Interviewer: This site on a nucleotidyltransferase-like protein from Gammaproteobacteria mixes exposed hydrophobic side chains with charged ones. How does an 87-residue minibinder cover the first kind while accommodating the second?

The target is: MNSEEQPFSEICRRLVDAYHPKRLILFGSQVWGTPDQDSDLDILVEVDETDEPVWKRPRKGYKALFGIGFPCDILVRTSEEIEREGAVPATLMHKIIADGQVIHGE

The starting binder is: MTEAQREELRDARELLSFSQKMLPYAQSEIRNLQAAAAEQRRIRGPGLGATEARLAEFLRDEAAIIKDIRELTVKVRSLAERYGAPQ

Computed backbone of the complex, before any changes:
């Protein structure tokens, strides 16, 4: 089975349904590392707004991906947070803006 | 255990697991920002204010995550004891 093609499309669909994001952005080992068969999919979910603190936001995504059988790590940020954090070069967000791969949205 | 009790315990365990996953992300960002701030001070380089502002945000997030982990750990233990489940 092509792991990237089959579970990837379903992962994207479930995250789109859960968050209605502006963008989904792939990062981490799948983009700038050396992925292996145990590598997680690292996905940044960009939303317009949220009423939750940063560390609580991924819960909805993990629940949406229940039963998918593929390990995913999820970060959720607003567009404003992405710009503000990413303006500082030492942050992970800066690297995601520079090197991440947009997989949904524009 | 009833299905409702099983679900409640599972939800608490999942929340704990999610919080535990978020802590290393915050800590890694803190380390990177601390190193960047130290270098900016040493060379009197630009951007120290922005670096320190982001560092302060991540430090607040770390403290909140640690608090959540502590609270959820107690909750999981309490539910497991009440429902006769393994911790």
């Amino acid at each position: 089975m092509n792991s990237e093609e089959q579970p990837f499309s379903e992962i994207c669909r479930r995250l789109v349904d859960a968050y209605h994001p502006k963008r989904l952005i792939l990062f981490g080992s799948q983009v700038w590392g050396t992925p292996d068969q145990d590598s997680d999919l690292d996905i940044l979910v960009e939303v317009d707004e949220t009423d939750e603190p940063v560390w609580k936001r991924p819960r909805k995504g993990y629940k949406a991906l229940f039963g998918i059988g593929f390990p995913c790590d999820i970060l959720v940020r607003t567009s404003e947070e992405i710009e503000r954090e990413g303006a500082v070069p030492a942050t992970l967000m800066h690297k995601i803006i520079a090197d991440g791969q947009v997989i949904h949205g524009e | 255990m009833t299905e409702a009790q099983r679900e409640e315990l599972r939800d608490a365990r999942e929340l704990l697991s999610f919080s535990q996953k978020m802590l290393p992300y915050a800590q890694s960002e803190i380390r990177n920002l601390q190193a960047a701030a130290a270098e900016q001070r040493r060379i009197r380089g630009p951007g120290l204010g922005a670096t320190e502002a982001r560092l302060a945000e991540f430090l607040r997030d770390e403290a909140a995550i640690i608090k959540d982990i502590r609270e959820l750990t107690v909750k999981v233990r309490s539910l497991a004891e009440r429902y006769g489940a393994p911790q």

Designer: We can compare each candidate with the best design so far, the reference. All structures and binding effects here are model predictions, and experiments might show something different.

Interviewer: In the binder's first helix, F18 rests against target R59 and Y62, while E29 touches target T91 and L92 and hydrogen-bonds to the L92 backbone. Does F18K/E29M bind better or worse than the start?

Designer: Far worse; predicted binding drops, and the start remains the reference. No reliable pose emerges. Losing either the aromatic ring or the hydrogen-bond acceptor could be responsible.

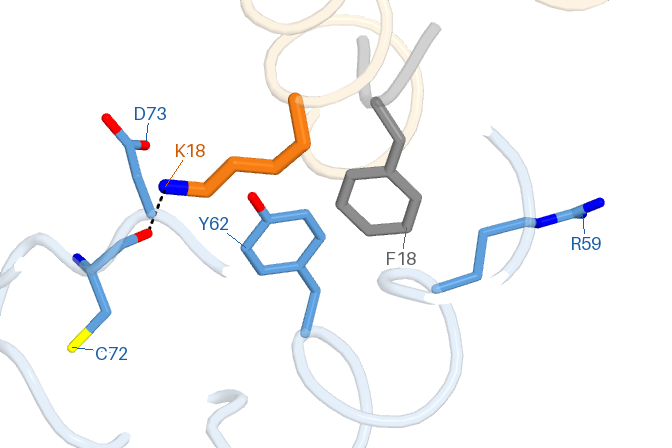
F18K near target R59, Y62, C72 and D73, with the old side chain gray, the new one orange and target residues blue. Dashes in these pictures mark polar contacts in a single prediction; the description keeps to bonds found in a majority of the models.

Interviewer: In the second helix, binder R54 lies against target R84, E85 and V88. After R54L, does binding go down?

Designer: No, it is predicted to rise sharply, and this becomes the reference. Leucine keeps the contacts with E85 and V88, and probably helps by removing a positive charge beside R84. Elsewhere, binder S19, K21 and M22 gain contacts with target R59, Y62 and P58, respectively, though binder D68 loses its hydrogen bond to target W55.

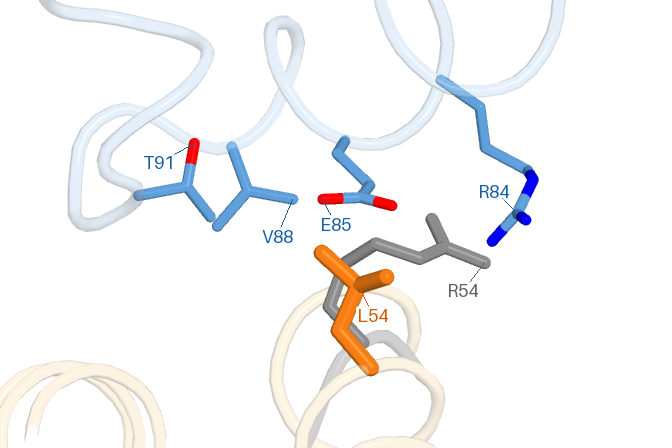
R54L with target R84, E85, V88 and T91.

Interviewer: Binder L15, in the first helix, touches target R59, and D61, in the second, just grazes target V54 and W55. Is L15K/D61M bad news?

Designer: No, good news: computed binding rises, and both mutations carry forward. K15 still touches R59, while M61 settles against V54 and W55. Binder D11 also gains a salt bridge to target K63. Methionine plausibly suits that hydrophobic patch better than aspartate, but neither mutation appears alone.

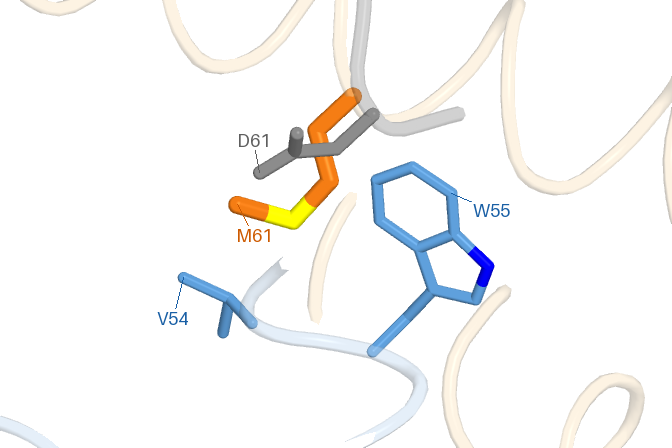
D61M beside target V54 and W55.

Interviewer: Binder E29 holds the backbone of target L92, and I65, in the second helix, leans on target W55. Is E29F/I65V likely to hurt?

Designer: Yes, it is expected to hurt badly, and the binder has no dependable placement. Phenylalanine cannot make that hydrogen bond, and valine has less reach than isoleucine, so either might contribute.

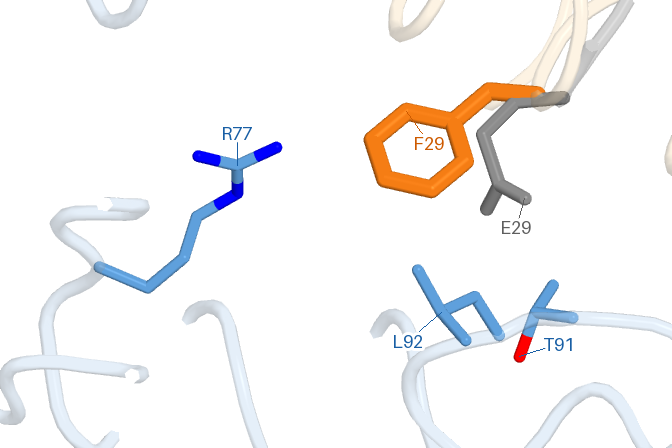
E29F with target R77, T91 and L92.

Interviewer: A50R/I65R replaces that same isoleucine, along with a second-helix alanine that brushes target V88. Better or worse?

Designer: Worse; modelled binding drops steeply. Binder R50 reaches target A87 and V88, and R65 stays on W55, but binder K15 and S19 lose contact with target R59. Extra positive charge may sit poorly on a surface already rich in arginine and lysine.

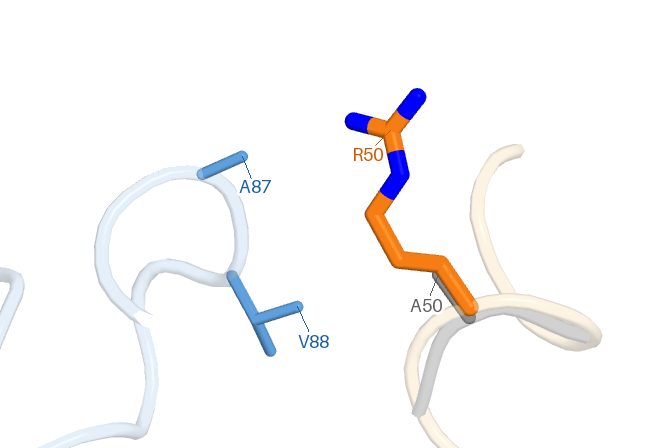
A50R beside target A87 and V88.

Interviewer: Binder L33, in the first helix, only skims target V88, A90 and T91. Does binding fall with L33H?

Designer: Yes, it falls a long way in the prediction. Histidine presses on T91, while binder E29 loses both its packing and its hydrogen bond with target L92. The polar ring seems to disturb its neighbour's hold, so even a lightly contacting position can matter.

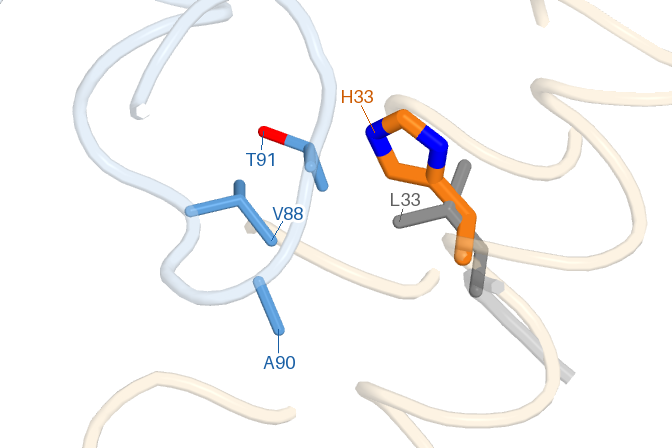
L33H with target V88, A90 and T91.

Interviewer: Binder D11 forms a salt bridge with target K63. E57, in the second helix, forms one with target R84, close to target E85. Is D11E/E57A bad news?

Designer: Yes, predicted binding suffers greatly. There is no trustworthy pose to inspect. Alanine cannot keep a salt bridge, but the longer side chain at position 11, or the combination, could also be the cause.

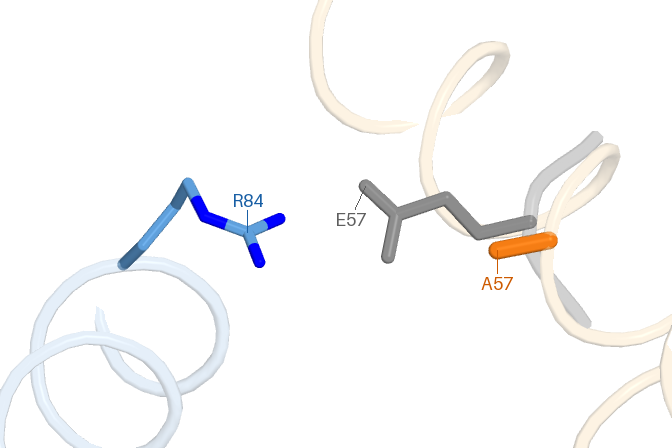
E57A near target R84, with the variant laid onto the earlier design's pose.

Interviewer: In the first helix, binder E14 has no steady partner, and F18 lies on target R59 and Y62. Would E14L/F18V hurt the interaction?

Designer: No, it is expected to help, and this candidate becomes the reference. L14 meets target K63, and V18 touches target P58 as well as R59 and Y62, although binder S19 loses its hydrogen bond. Together they may fit this target helix better, since lysine and arginine offer hydrocarbon stems to pack against.

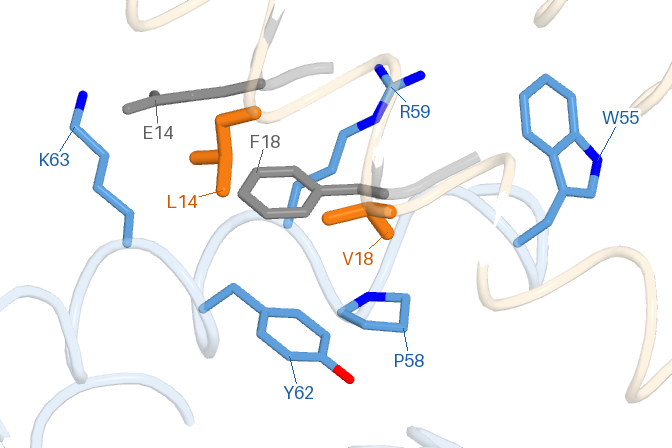
F18V and E14L with target W55, P58, R59, Y62 and K63.

Interviewer: Binder K15 sits against target R59, positive beside positive. Is K15D better or worse?

Designer: Neither; predicted binding is about the same, so K15 stays. Aspartate makes a salt bridge with R59, and the S19 hydrogen bond returns. The cost of stripping water from the charges may offset their attraction.

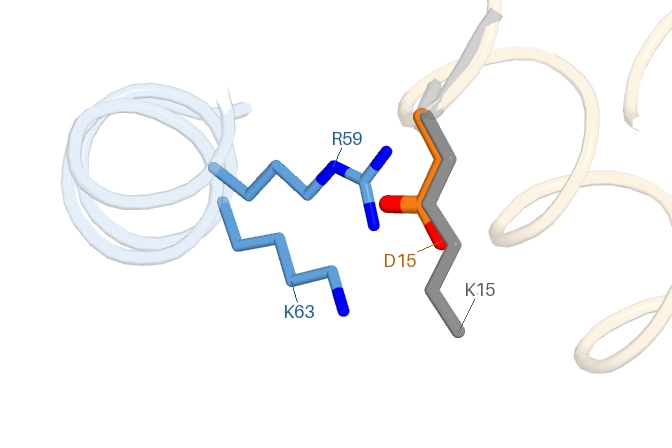
K15D beside target R59 and K63.

Interviewer: Binder E29 touches target T91 and bonds to the L92 backbone, near the like-charged target E85. G47, in a binder loop, has no stable contact. Does E29Q/G47M lower binding?

Designer: No, computed binding stays level, and neither mutation is kept. Q29 preserves the backbone hydrogen bond, and M47 reaches target V88. That suggests position 29 needs hydrogen bonding more than charge.

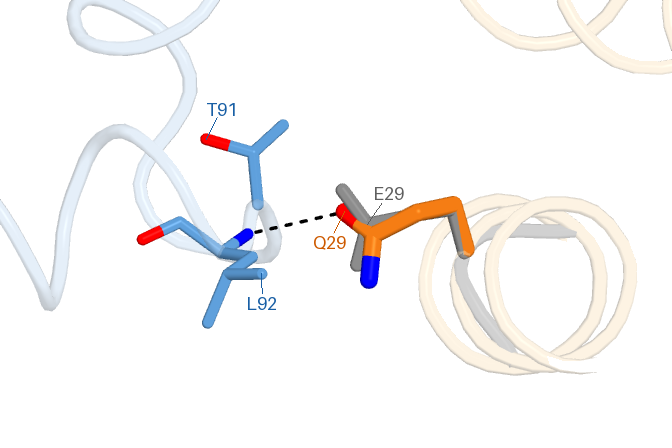
E29Q with target T91 and L92.

Interviewer: Binder L54 rests on target E85 and V88. Is L54V bad news?

Designer: No, the prediction is neutral, and leucine stays. Valine makes only glancing contact with target E85, V88 and T91, so the earlier gain here probably owes more to removing arginine than to leucine's exact fit.

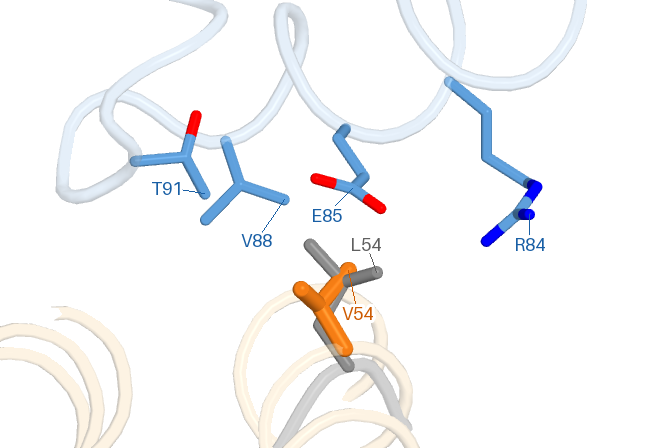
L54V among target R84, E85, V88 and T91.

Interviewer: L54V/L72I shortens that leucine again and changes a second-helix residue that grazes target R59. Is the pair likely to hurt?

Designer: No, the modelled interaction stays about the same, and the reference stands. Both new side chains touch the target only lightly, and I72 presumably changes little at the edge of the site.

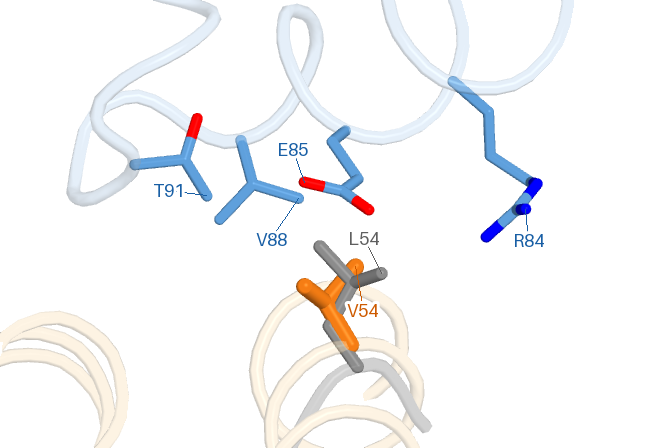
L54V in the paired candidate, with target R84, E85, V88 and T91.

Interviewer: Binder N32, in the first helix, hardly reaches target A90, while L54 contacts target E85 and V88. Does N32I/L54I bind better or worse?

Designer: Neither, by prediction, so it is not carried forward. I32 lies against target A90 and T91, and I54 against target R84 and E85. Binder E29 loses its T91 contact, so packing may simply be redistributed.

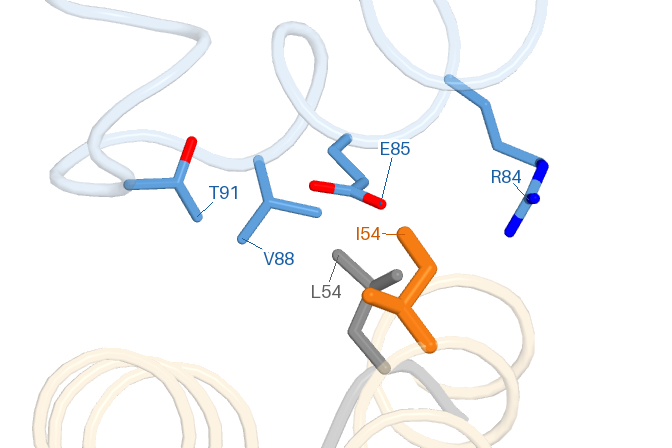
L54I with target R84, E85, V88 and T91.

Interviewer: Binder S19, in the first helix, brushes target W55 and R59, while S78, in the second, has no steady contact. Does binding go down after S19D/S78D?

Designer: No, it is predicted to hold level, and both serines stay. D19 touches W55 and pairs with R59, while D78 still has no partner. Binder V18 and M22 lose contact with target P58 and V54, which may cancel any benefit.

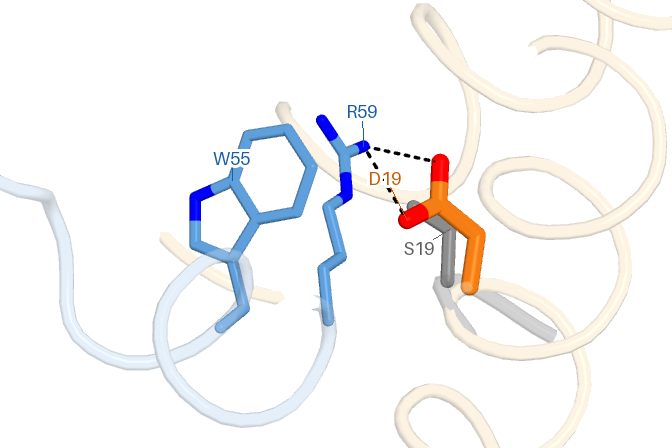
S19D beside target W55 and R59.

Interviewer: S19Y/N32Y puts rings at two of those lightly touching binder positions, near target W55 and A90. Bad news?

Designer: No, neutral news for computed binding, and the reference is unchanged. Y19 lies against target W55 and K56, while Y32 scarcely meets A90. These positions appear to tolerate bulk, though the contacts don't explain why the added packing brings no gain.

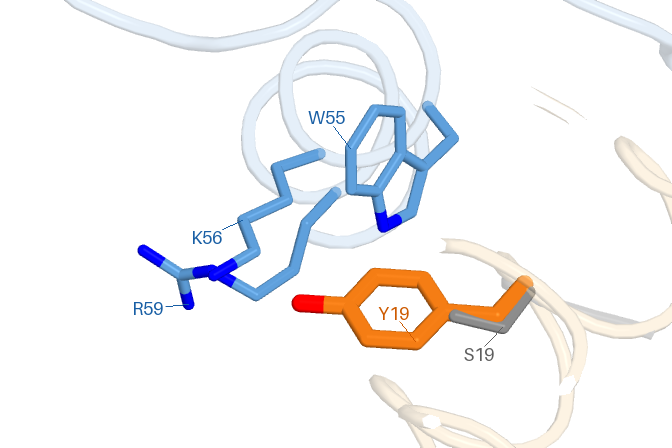
S19Y with target W55, K56 and R59.

Interviewer: Binder E57 pairs with target R84 but also sits near the negative target E85. Is E57V likely to hurt?

Designer: No, the interaction is expected to stay much the same, and E57 remains. Valine makes no steady contact, so perhaps an attraction and a repulsion disappear together. This argues against blaming the D11E/E57A result on that salt bridge alone.

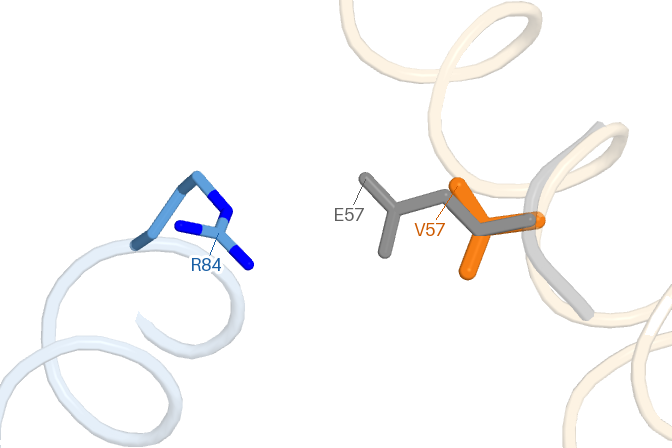
E57V near target R84.

Interviewer: Binder Y25, in the first helix, nestles against target L75 and L92 and hydrogen-bonds to target R77. T51, in the second, skims target V88. Is Y25Q/T51W better or worse?

Designer: Much worse; predicted binding drops and the pose changes. Q25 bonds to the backbone of target I74, and W51 covers target E85, V88 and T91. Losing the tyrosine ring, adding a bulky tryptophan, or both could displace the binder.

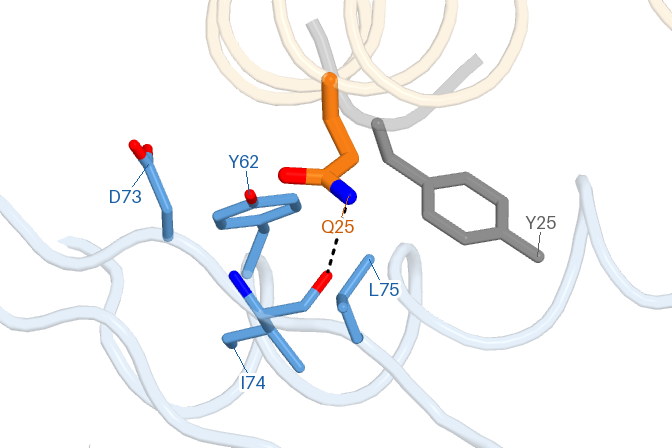
Y25Q with target Y62, D73, I74 and L75, the old binder laid onto the new pose.

Interviewer: Y25F/D68F changes that tyrosine and a second-helix aspartate that touches target W55 and forms a salt bridge with target R59. Does binding go down?

Designer: Yes, modelled binding goes down. F25 keeps its contacts with target L75 and L92, and F68 lies on target W55 and K56. The hydrogen bond to R77 and the salt bridge to R59 are both gone, and either loss could explain the decline.

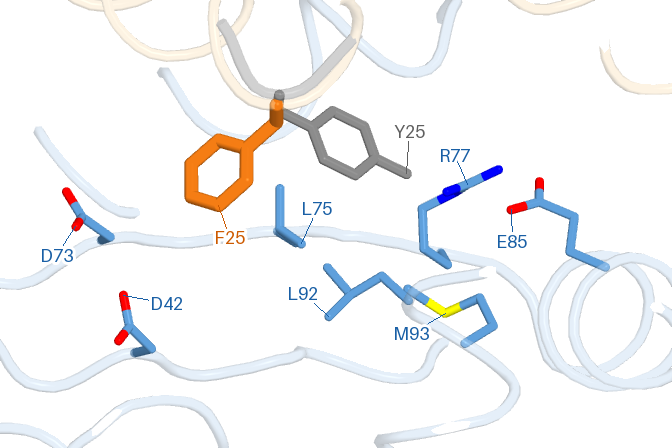
Y25F with target D42, D73, L75, R77, E85, L92 and M93.

Interviewer: Which design ranks best overall?

Designer: The one carrying E14L/L15K/F18V/R54L/D61M. It is predicted to bind far better than the start, with a confidently modelled interface.

Its sequence is: MTEAQREELRDARLKLSVSQKMLPYAQSEIRNLQAAAAEQRRIRGPGLGATEALLAEFLRMEAAIIKDIRELTVKVRSLAERYGAPQ

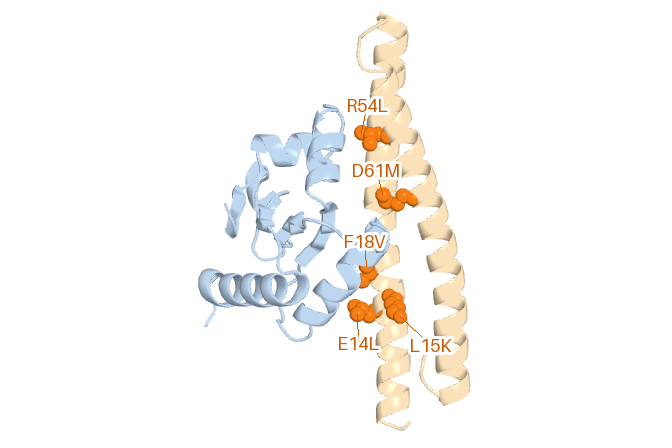
The final complex, with the target pale blue, the binder pale orange and side chains that differ from the start as orange spheres.

Interviewer: What does this target want from a binder?

Designer: The predictions favor nonpolar packing from both helices, supported by a few polar links. Binder M22, M61, A64 and I65 gather around target W55, while L14 and V18 cover the target helix from P58 to K63. At binder position 54, near target R84 and E85, leucine does much better than arginine, and valine or isoleucine appears to serve too.

They also favor keeping binder Y25 against target L75, L92 and R77, a hydrogen-bonding glutamate or glutamine at position 29 for the L92 backbone, and D68 near target R59, though that evidence comes from paired mutations. New salt bridges to R59 from positions 15 or 19 bring no predicted gain. The clearest things to avoid are arginine at 54 and histidine at 33. The paired results also caution against positive charge at 18, 50 or 65, tryptophan at 51, and nonpolar side chains at 29.